The target was a YolD-like protein from Bacillaceae.

Target sequence: MKQLFPLHASIMVDSFDDIILDYEFSLVRLKENSIVCTYDQFVLEIQAESLHIKSMSSDRLHLHVQNLQFFNLTRKEKTV

Starting nanobody, numbered sequentially along the chain: QVQLQESGGGLVQAGGSLRLSCVASGRNLSDDIMVWFRQAPGKERKFVAAIQDSDALYAESVKGRFTISRDNAKNTVHLQMNSLKPEDTAVYYCHSEDPGTYVKYWGKGTQVTVSS

In silico complex, binder last:
């Protein structure tokens, strides 16, 4: 049984075109075709032929991409 | 205490131009990701443009009309707004993110009003 009020970072990928983060994130690097951000205990890197920020707030990022090329989620260096 | 202060807003006729500035105190912005947002009354705060180093991204609604830039010697980020439209009317906010510590800062905003 799950806790009554869990706080979870989630990533939704819809049809490989729309990527939604709905938890706190921080921008690390922005380029025309790629984005790197932190997301909870991870670093997320996304590369595509085209990448657009459809919306962005402090705890939500909605990206639209065309021809997703690279999606990588790597745990941040940190002790347990 | 880190503070971001926007300036350069005002009233301008459609087709006109304005140049916004965001000056930081208490922190060097040169390594930060700088973002401009805008918010019209009763609407969500929306992304306008972002810059890191010399790489810039724009919202579709402003691409080709607005240019974000930075002057690291003055610890300042600019938004050059050309071909202004009434729909650009909003409070414009400067936002910075520290890519090393993930700390985020917000300015208090500057009003831009475009009359037709």
């Amino acid at each position: 049984m799950k806790q009554l009020f869990p706080l979870h970072a989630s990533i939704m990928v819809d049809s490989f075109d729309d990527i939604i983060l709905d938890y706190e994130f921080s921008l690390v690097r922005l380029k025309e075709n790629s984005i790197v951000c932190t997301y909870d205990q991870f670093v997320l890197e996304i590369q595509a032929e085209s990448l657009h920020i459809k919306s962005m707030s402090s705890d939500r990022l909605h990206l639209h991409v065309q021809n997703l090329q690279f999606f990588n989620l790597t745990r941040k260096e940190k002790t347990v | 205490q880190v503070q971001l202060q926007e300036s350069g807003g005002g009233l301008v006729q459609a087709g006109g131009s304005l140049r916004l500035s965001c000056v930081a105190s208490g922190r060097n912005l040169s390594d930060d990701i700088m973002v401009w947002f805008r918010q019209a009354p009763g609407k969500e705060r929306k992304f306008v443009a972002a810059i890191q180093d010399s790489d810039a991204l724009y919202a579709e609604s402003v691409k080709g009309r607005f240019t974000i830039s930075r002057d690291n010697a003055k610890n300042t980020v600019h938004l050059q707004m050309n071909s202004l439209k009434p729909e650009d009317t909003a409070v414009y906010y400067c936002h910075s993110e520290d890519p090393g510590t993930y700390v985020k800062y917000w300015g208090k905003g500057t009003q831009v009003t475009v009359s037709s």

All structures and outcomes here came from computer predictions, not from measurements at the bench.

Following the replacement D53S, in CDR2 of the nanobody, the target was predicted to be bound about as well as by the starting design. Neither Asp53 nor the serine that replaced it kept a steady contact with the target. Removing the negative charge therefore broke no evident interaction, and the new hydroxyl group found no lasting partner. The starting design remained the parent, the best design so far and the basis of the next variant.

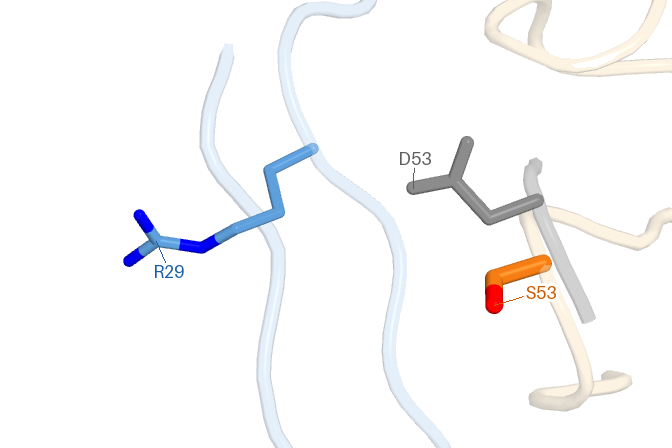
The D53S replacement beside target Arg29, with the old side chain in gray, the new one in orange and the target in blue. In every panel, a dashed line is a polar contact in that particular model; the text counts only contacts that most of the models share.

With E97Q in place in CDR3, the modeled nanobody engaged the target better than the parent did. Glu97 had rested against target Leu27 and formed a hydrogen bond to its backbone, and Gln97 did the same. Elsewhere, nanobody Ile33 lost contact with target Leu30. The contacts alone thus did not explain the gain, but the chemistry suggested a reason. Glutamine has nearly the shape of glutamate, carries no charge and can donate hydrogen bonds as well as accept them. A neutral amide may have been easier to bury beside a leucine than a carboxylate, which is costly to strip of water. This variant became the parent.

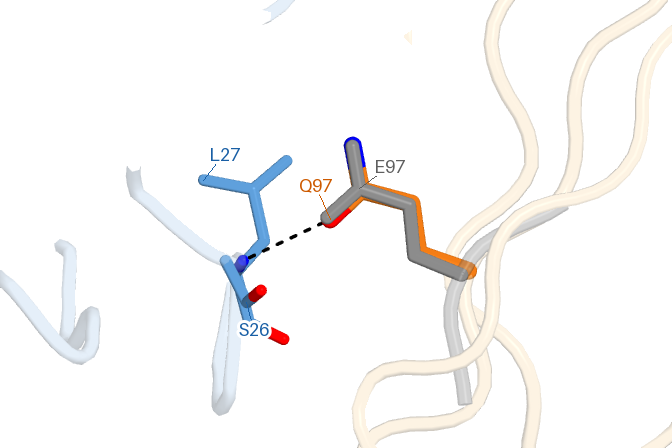
The E97Q replacement with target Ser26 and Leu27.

The next replacement, L57H in CDR2, was flagged as a possible gain in predicted affinity. Leu57 had lain against target Leu30, Glu32 and Ile53. His57 preserved these contacts, reached target Leu51 as well, and formed a hydrogen bond to the backbone of target Lys31. The imidazole ring offers a flat face for packing and nitrogen atoms for hydrogen bonding, a combination that probably suited a site where nonpolar side chains adjoined an available backbone group. The improvement came even though nanobody Gln52 lost a hydrogen bond to the backbone of target Val28. L57H was carried forward with E97Q.

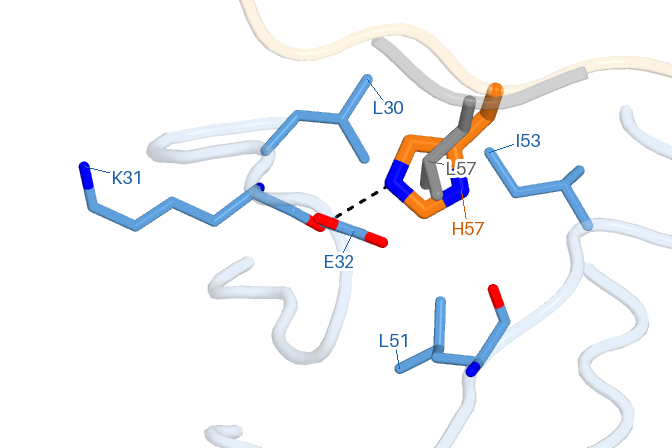
The L57H replacement among target Leu30, Lys31, Glu32, Leu51 and Ile53.

When I33W was modeled in CDR1, it appeared to impair binding severely. In the parent, Ile33 sat against Leu27 and Val28 on a strand of the target. With tryptophan there, no reliable arrangement of the complex emerged, so no new contacts could be assigned. A plausible inference was that the large, rigid indole ring did not fit the space occupied by isoleucine. Ile33 was retained.

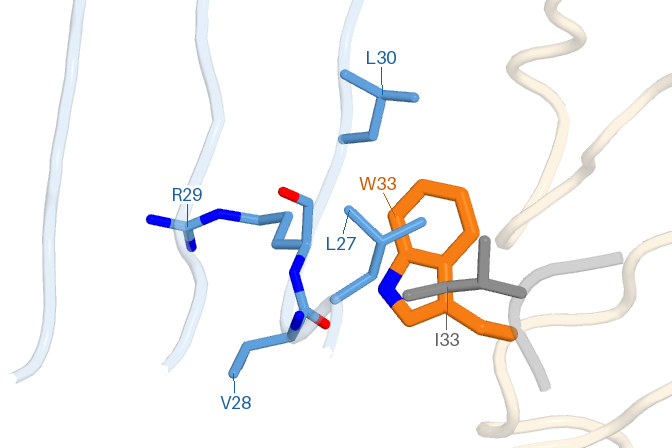
The I33W replacement with target Leu27, Val28, Arg29 and Leu30.

The predicted binding outcome for Y102S in CDR3, relative to the parent, was a gain. Tyr102 had leaned on target Ser26, Val28 and Thr38, whereas Ser102 only grazed Ser26 and Thr38. The design thus improved while giving up contact, and no new interaction accounted for the result. The aromatic ring may have been awkward to accommodate, or may have constrained the way the loop approached the target. The E97Q/L57H/Y102S variant became the parent.

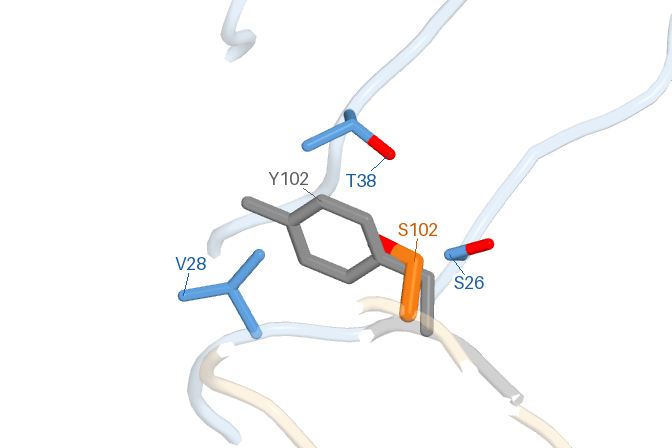
The Y102S replacement with target Ser26, Val28 and Thr38.

Following Q52R in CDR2, the target was expected to be bound far more weakly than by the parent. In this parent, Gln52 formed hydrogen bonds to the backbone of target Leu30 and, once again, Val28, while lying alongside target Arg29. The arginine variant yielded no dependable model of the complex. Arginine is longer than glutamine, and its side chain donates hydrogen bonds but does not accept them, so it probably could not reproduce the fit of the amide. Its positive charge may also have been unwelcome near Arg29. The replacement was discarded.

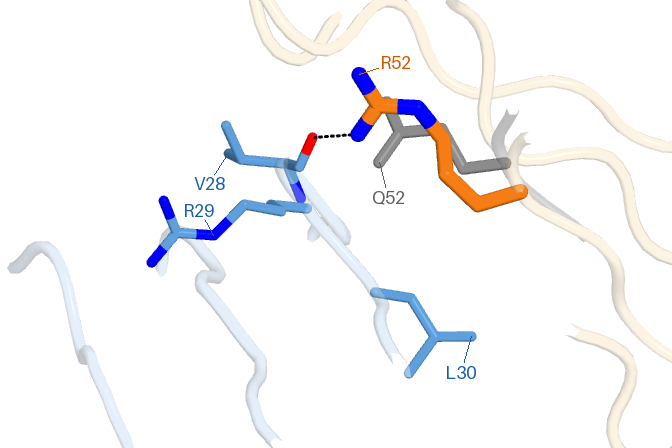
The Q52R replacement with target Val28, Arg29 and Leu30.

With P99W in place in CDR3, predicted engagement of the target fell far below that of the parent. Trp99 touched target Val28, just as Pro99 had, so its additional bulk brought no new partner. Elsewhere in the nanobody, Ile33 gained contact with target Arg29 and His57 lost contact with target Leu51. Proline restricts the backbone, and exchanging it for a large aromatic residue may have altered the loop and shifted the seating of the nanobody. Pro99 stayed.

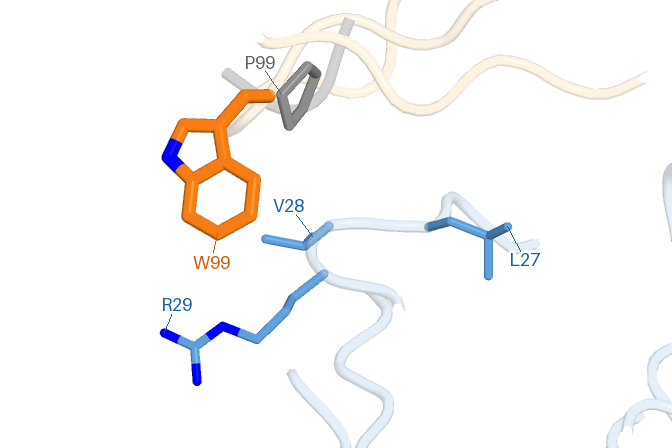
The P99W replacement with target Leu27, Val28 and Arg29.

The reversion H57L registered as a possible loss of predicted affinity. Leucine still met target Leu30, Glu32 and Ile53, but the contact with target Leu51 and the hydrogen bond to the backbone of target Lys31 disappeared. These were the very interactions that histidine had introduced, which supported the view that they underlay its advantage. The parent kept His57.

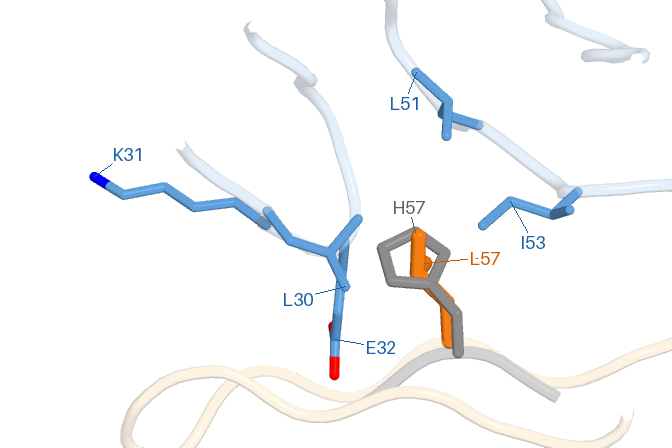
The H57L replacement among target Leu30, Lys31, Glu32, Leu51 and Ile53.

Modeling H57V at the same position indicated greatly impaired binding. Val57 touched target Leu30, Lys31 and Glu32, but it reached neither Leu51 nor Ile53, and the hydrogen bond of histidine was gone. Other nanobody residues were affected too: Val35 lost contact with target Met56, Ile33 met target Arg29, and Asp55 no longer lay near the like charge of target Glu32. Valine was apparently too short to span the site, besides having no polar group to offer. It was not adopted.

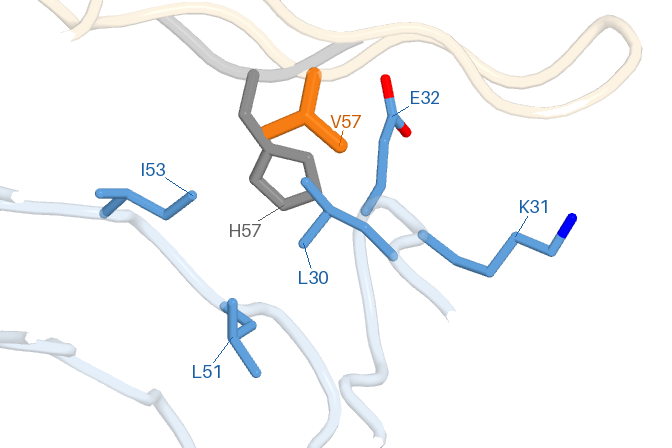
The H57V replacement among target Leu30, Lys31, Glu32, Leu51 and Ile53.

For H57N, the computed outcome against the parent was a loss in binding. Asn57 touched target Ile53 and formed a hydrogen bond to its backbone, but it gave up the contacts of histidine with target Leu30, Glu32 and Leu51, along with the bond to Lys31. Hydrogen bonding capacity by itself was evidently insufficient. Together, the leucine, valine and asparagine variants suggested that this site favored both broad packing and a correctly placed polar atom. Histidine supplied both and was kept.

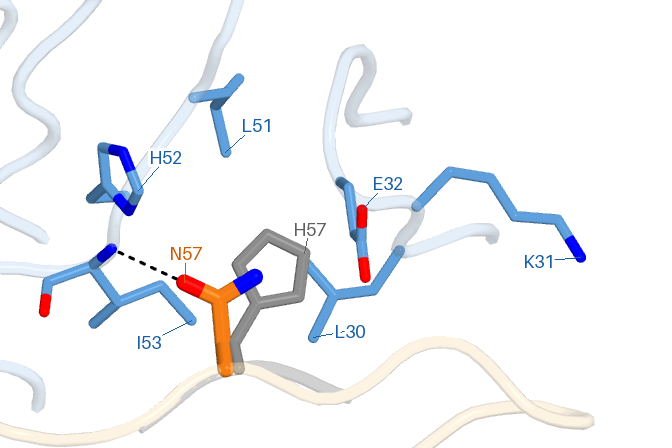
The H57N replacement among target Leu30, Lys31, Glu32, Leu51, His52 and Ile53.

Following Q52N in CDR2, the target was predicted to be bound less well than by the parent. Asn52 kept the hydrogen bond to the backbone of target Leu30 and rested on that residue, but lost the bond to target Val28 and the contact with target Arg29. New interactions elsewhere, from nanobody Ile33 to Arg29 and from the backbone of nanobody Ser102 to target Ser26, did not compensate. Asparagine carries the same amide as glutamine on a chain shorter by one methylene group, so reach was the likely deficiency. Gln52 was retained, having fared better than both a shorter and a longer residue.

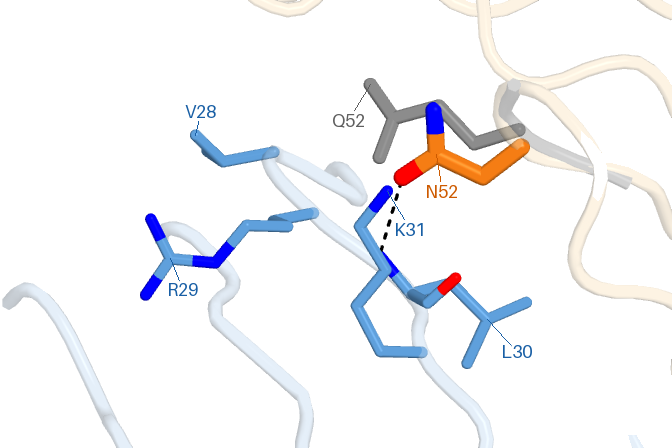
The Q52N replacement with target Val28, Arg29, Leu30 and Lys31.

With S102T in place in CDR3, the target was engaged about as well in the model as it was by the parent. Where serine had only brushed target Ser26 and Thr38, threonine settled against Ser26, and nanobody Ile33 picked up contact with target Arg29. The position seemed to accept either small hydroxyl-bearing residue, with no clear benefit from the extra methyl group. The parent was unchanged.

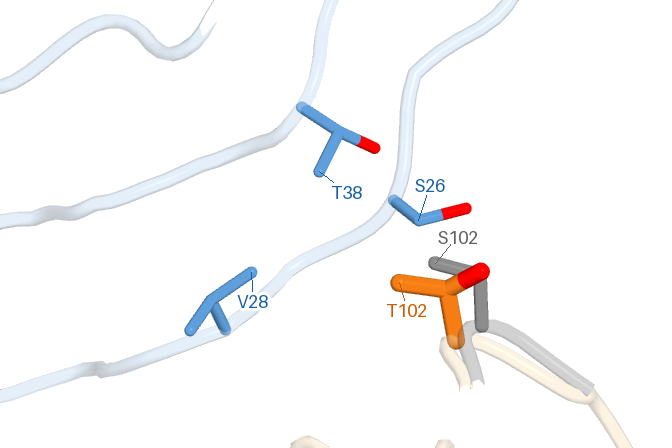
The S102T replacement with target Ser26, Val28 and Thr38.

The replacement V35P, in CDR1, was flagged as a large possible loss of predicted affinity. Both valine and proline touched target Met56, and the only change elsewhere was a contact gained between nanobody Ile33 and target Arg29, so the contacts did not account for the decline. This position normally lies in a strand of the nanobody fold. Proline lacks the backbone amide hydrogen needed for strand pairing and may have distorted the structure supporting the binding surface. Val35 was kept.

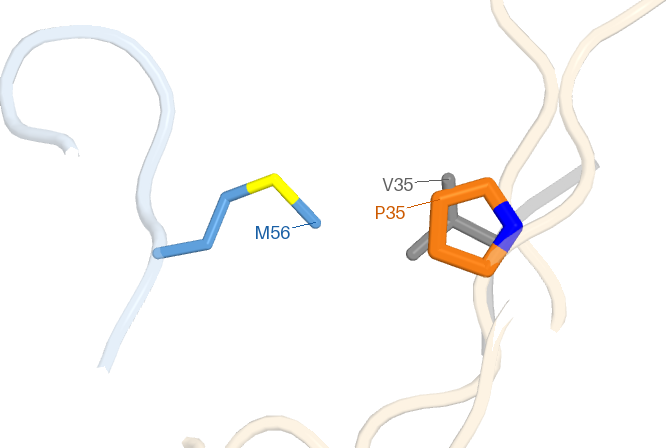
The V35P replacement beside target Met56.

The A50V variant, altered in CDR2, appeared in the model to leave binding essentially unaffected. Ala50 had made only marginal contact with target Leu30, and the larger valine packed against it. Nanobody Asp55 also ceased to lie close to the negative charge of target Glu32. Although both changes looked favorable in principle, they produced no clear advantage, and the replacement was not carried forward.

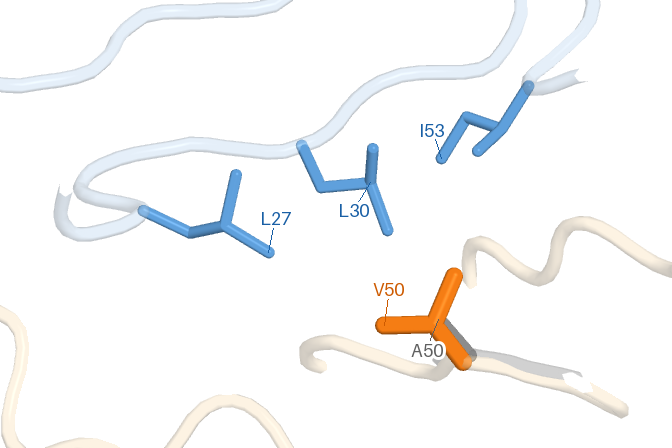
The A50V replacement with target Leu27, Leu30 and Ile53.

For I33V in CDR1, the predicted binding outcome was a draw with the parent. Ile33 here contacted target Leu27, Val28 and Leu30, whereas the shorter valine reached only Leu27. The lost contacts apparently contributed little. Considered alongside the tryptophan variant, this suggested that the site tolerated a slightly smaller aliphatic residue much more readily than a bulky aromatic one. Ile33 remained in the parent.

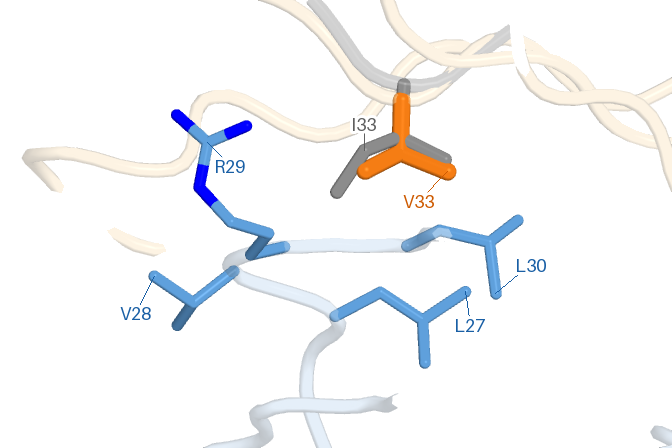
The I33V replacement with target Leu27, Val28, Arg29 and Leu30.

Following D55E in CDR2, the target was expected to be bound more weakly than by the parent. Asp55 lay against target Lys31 and formed a salt bridge with it, despite the nearby negative charge of target Glu32. Glu55 still touched Lys31 and gained a hydrogen bond to the backbone of Glu32, but the salt bridge was lost while the like charges stayed close. Nanobody His57 also lost contact with target Leu51. The longer side chain probably carried the carboxylate away from its best position, and Asp55 was retained.

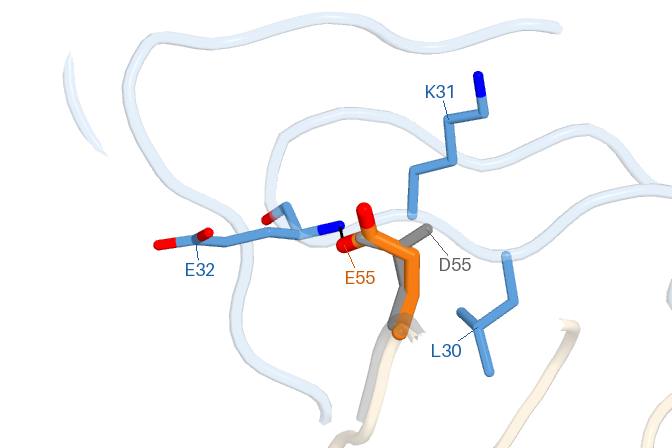
The D55E replacement with target Leu30, Lys31 and Glu32.

The best design overall was L57H/E97Q/Y102S. It was predicted to bind far better than the starting nanobody, and its interface was modeled with confidence.

Final sequence: QVQLQESGGGLVQAGGSLRLSCVASGRNLSDDIMVWFRQAPGKERKFVAAIQDSDAHYAESVKGRFTISRDNAKNTVHLQMNSLKPEDTAVYYCHSQDPGTSVKYWGKGTQVTVSS

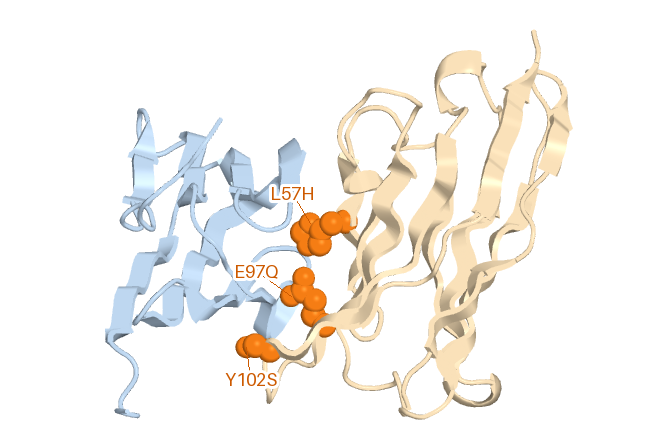
The final complex, with the target in pale blue, the nanobody in pale orange and the side chains that differ from the start as orange spheres.

For this target, the predictions favored a binder that followed the stretch from Phe25 to Glu32, pairing polar side chains with its backbone while covering its nonpolar residues. The preferred nanobody residues were a neutral amide, Gln97, at target Leu27; Gln52, long enough to bridge the backbone of target Val28 and Leu30; and His57, which bonded to the backbone of target Lys31 while packing against Leu30, Glu32, Leu51 and Ile53. The short acid of nanobody Asp55 suited target Lys31. Nanobody Asp53 also formed a salt bridge with that lysine in the final model, although it had been dispensable in the starting design.

Compact nonpolar residues supplied further packing in the nanobody: isoleucine or valine at position 33 against target Leu27, Pro99 against target Val28, and Val35 against target Met56. Position 102 was best served by serine or threonine. The framework residues Phe37 and Phe47 also covered target Met56, while nanobody Lys63 and Lys104 formed hydrogen bonds to target His52 and the backbone of target Phe25, respectively, but none of these was varied.

The predictions disfavored large aromatic residues at nanobody positions 33, 99 and 102, proline at 35, arginine or asparagine at 52, glutamate at 55 or 97, and residues at 57 that offered only part of what histidine did. Well-placed side chains of the right length were favored over added bulk.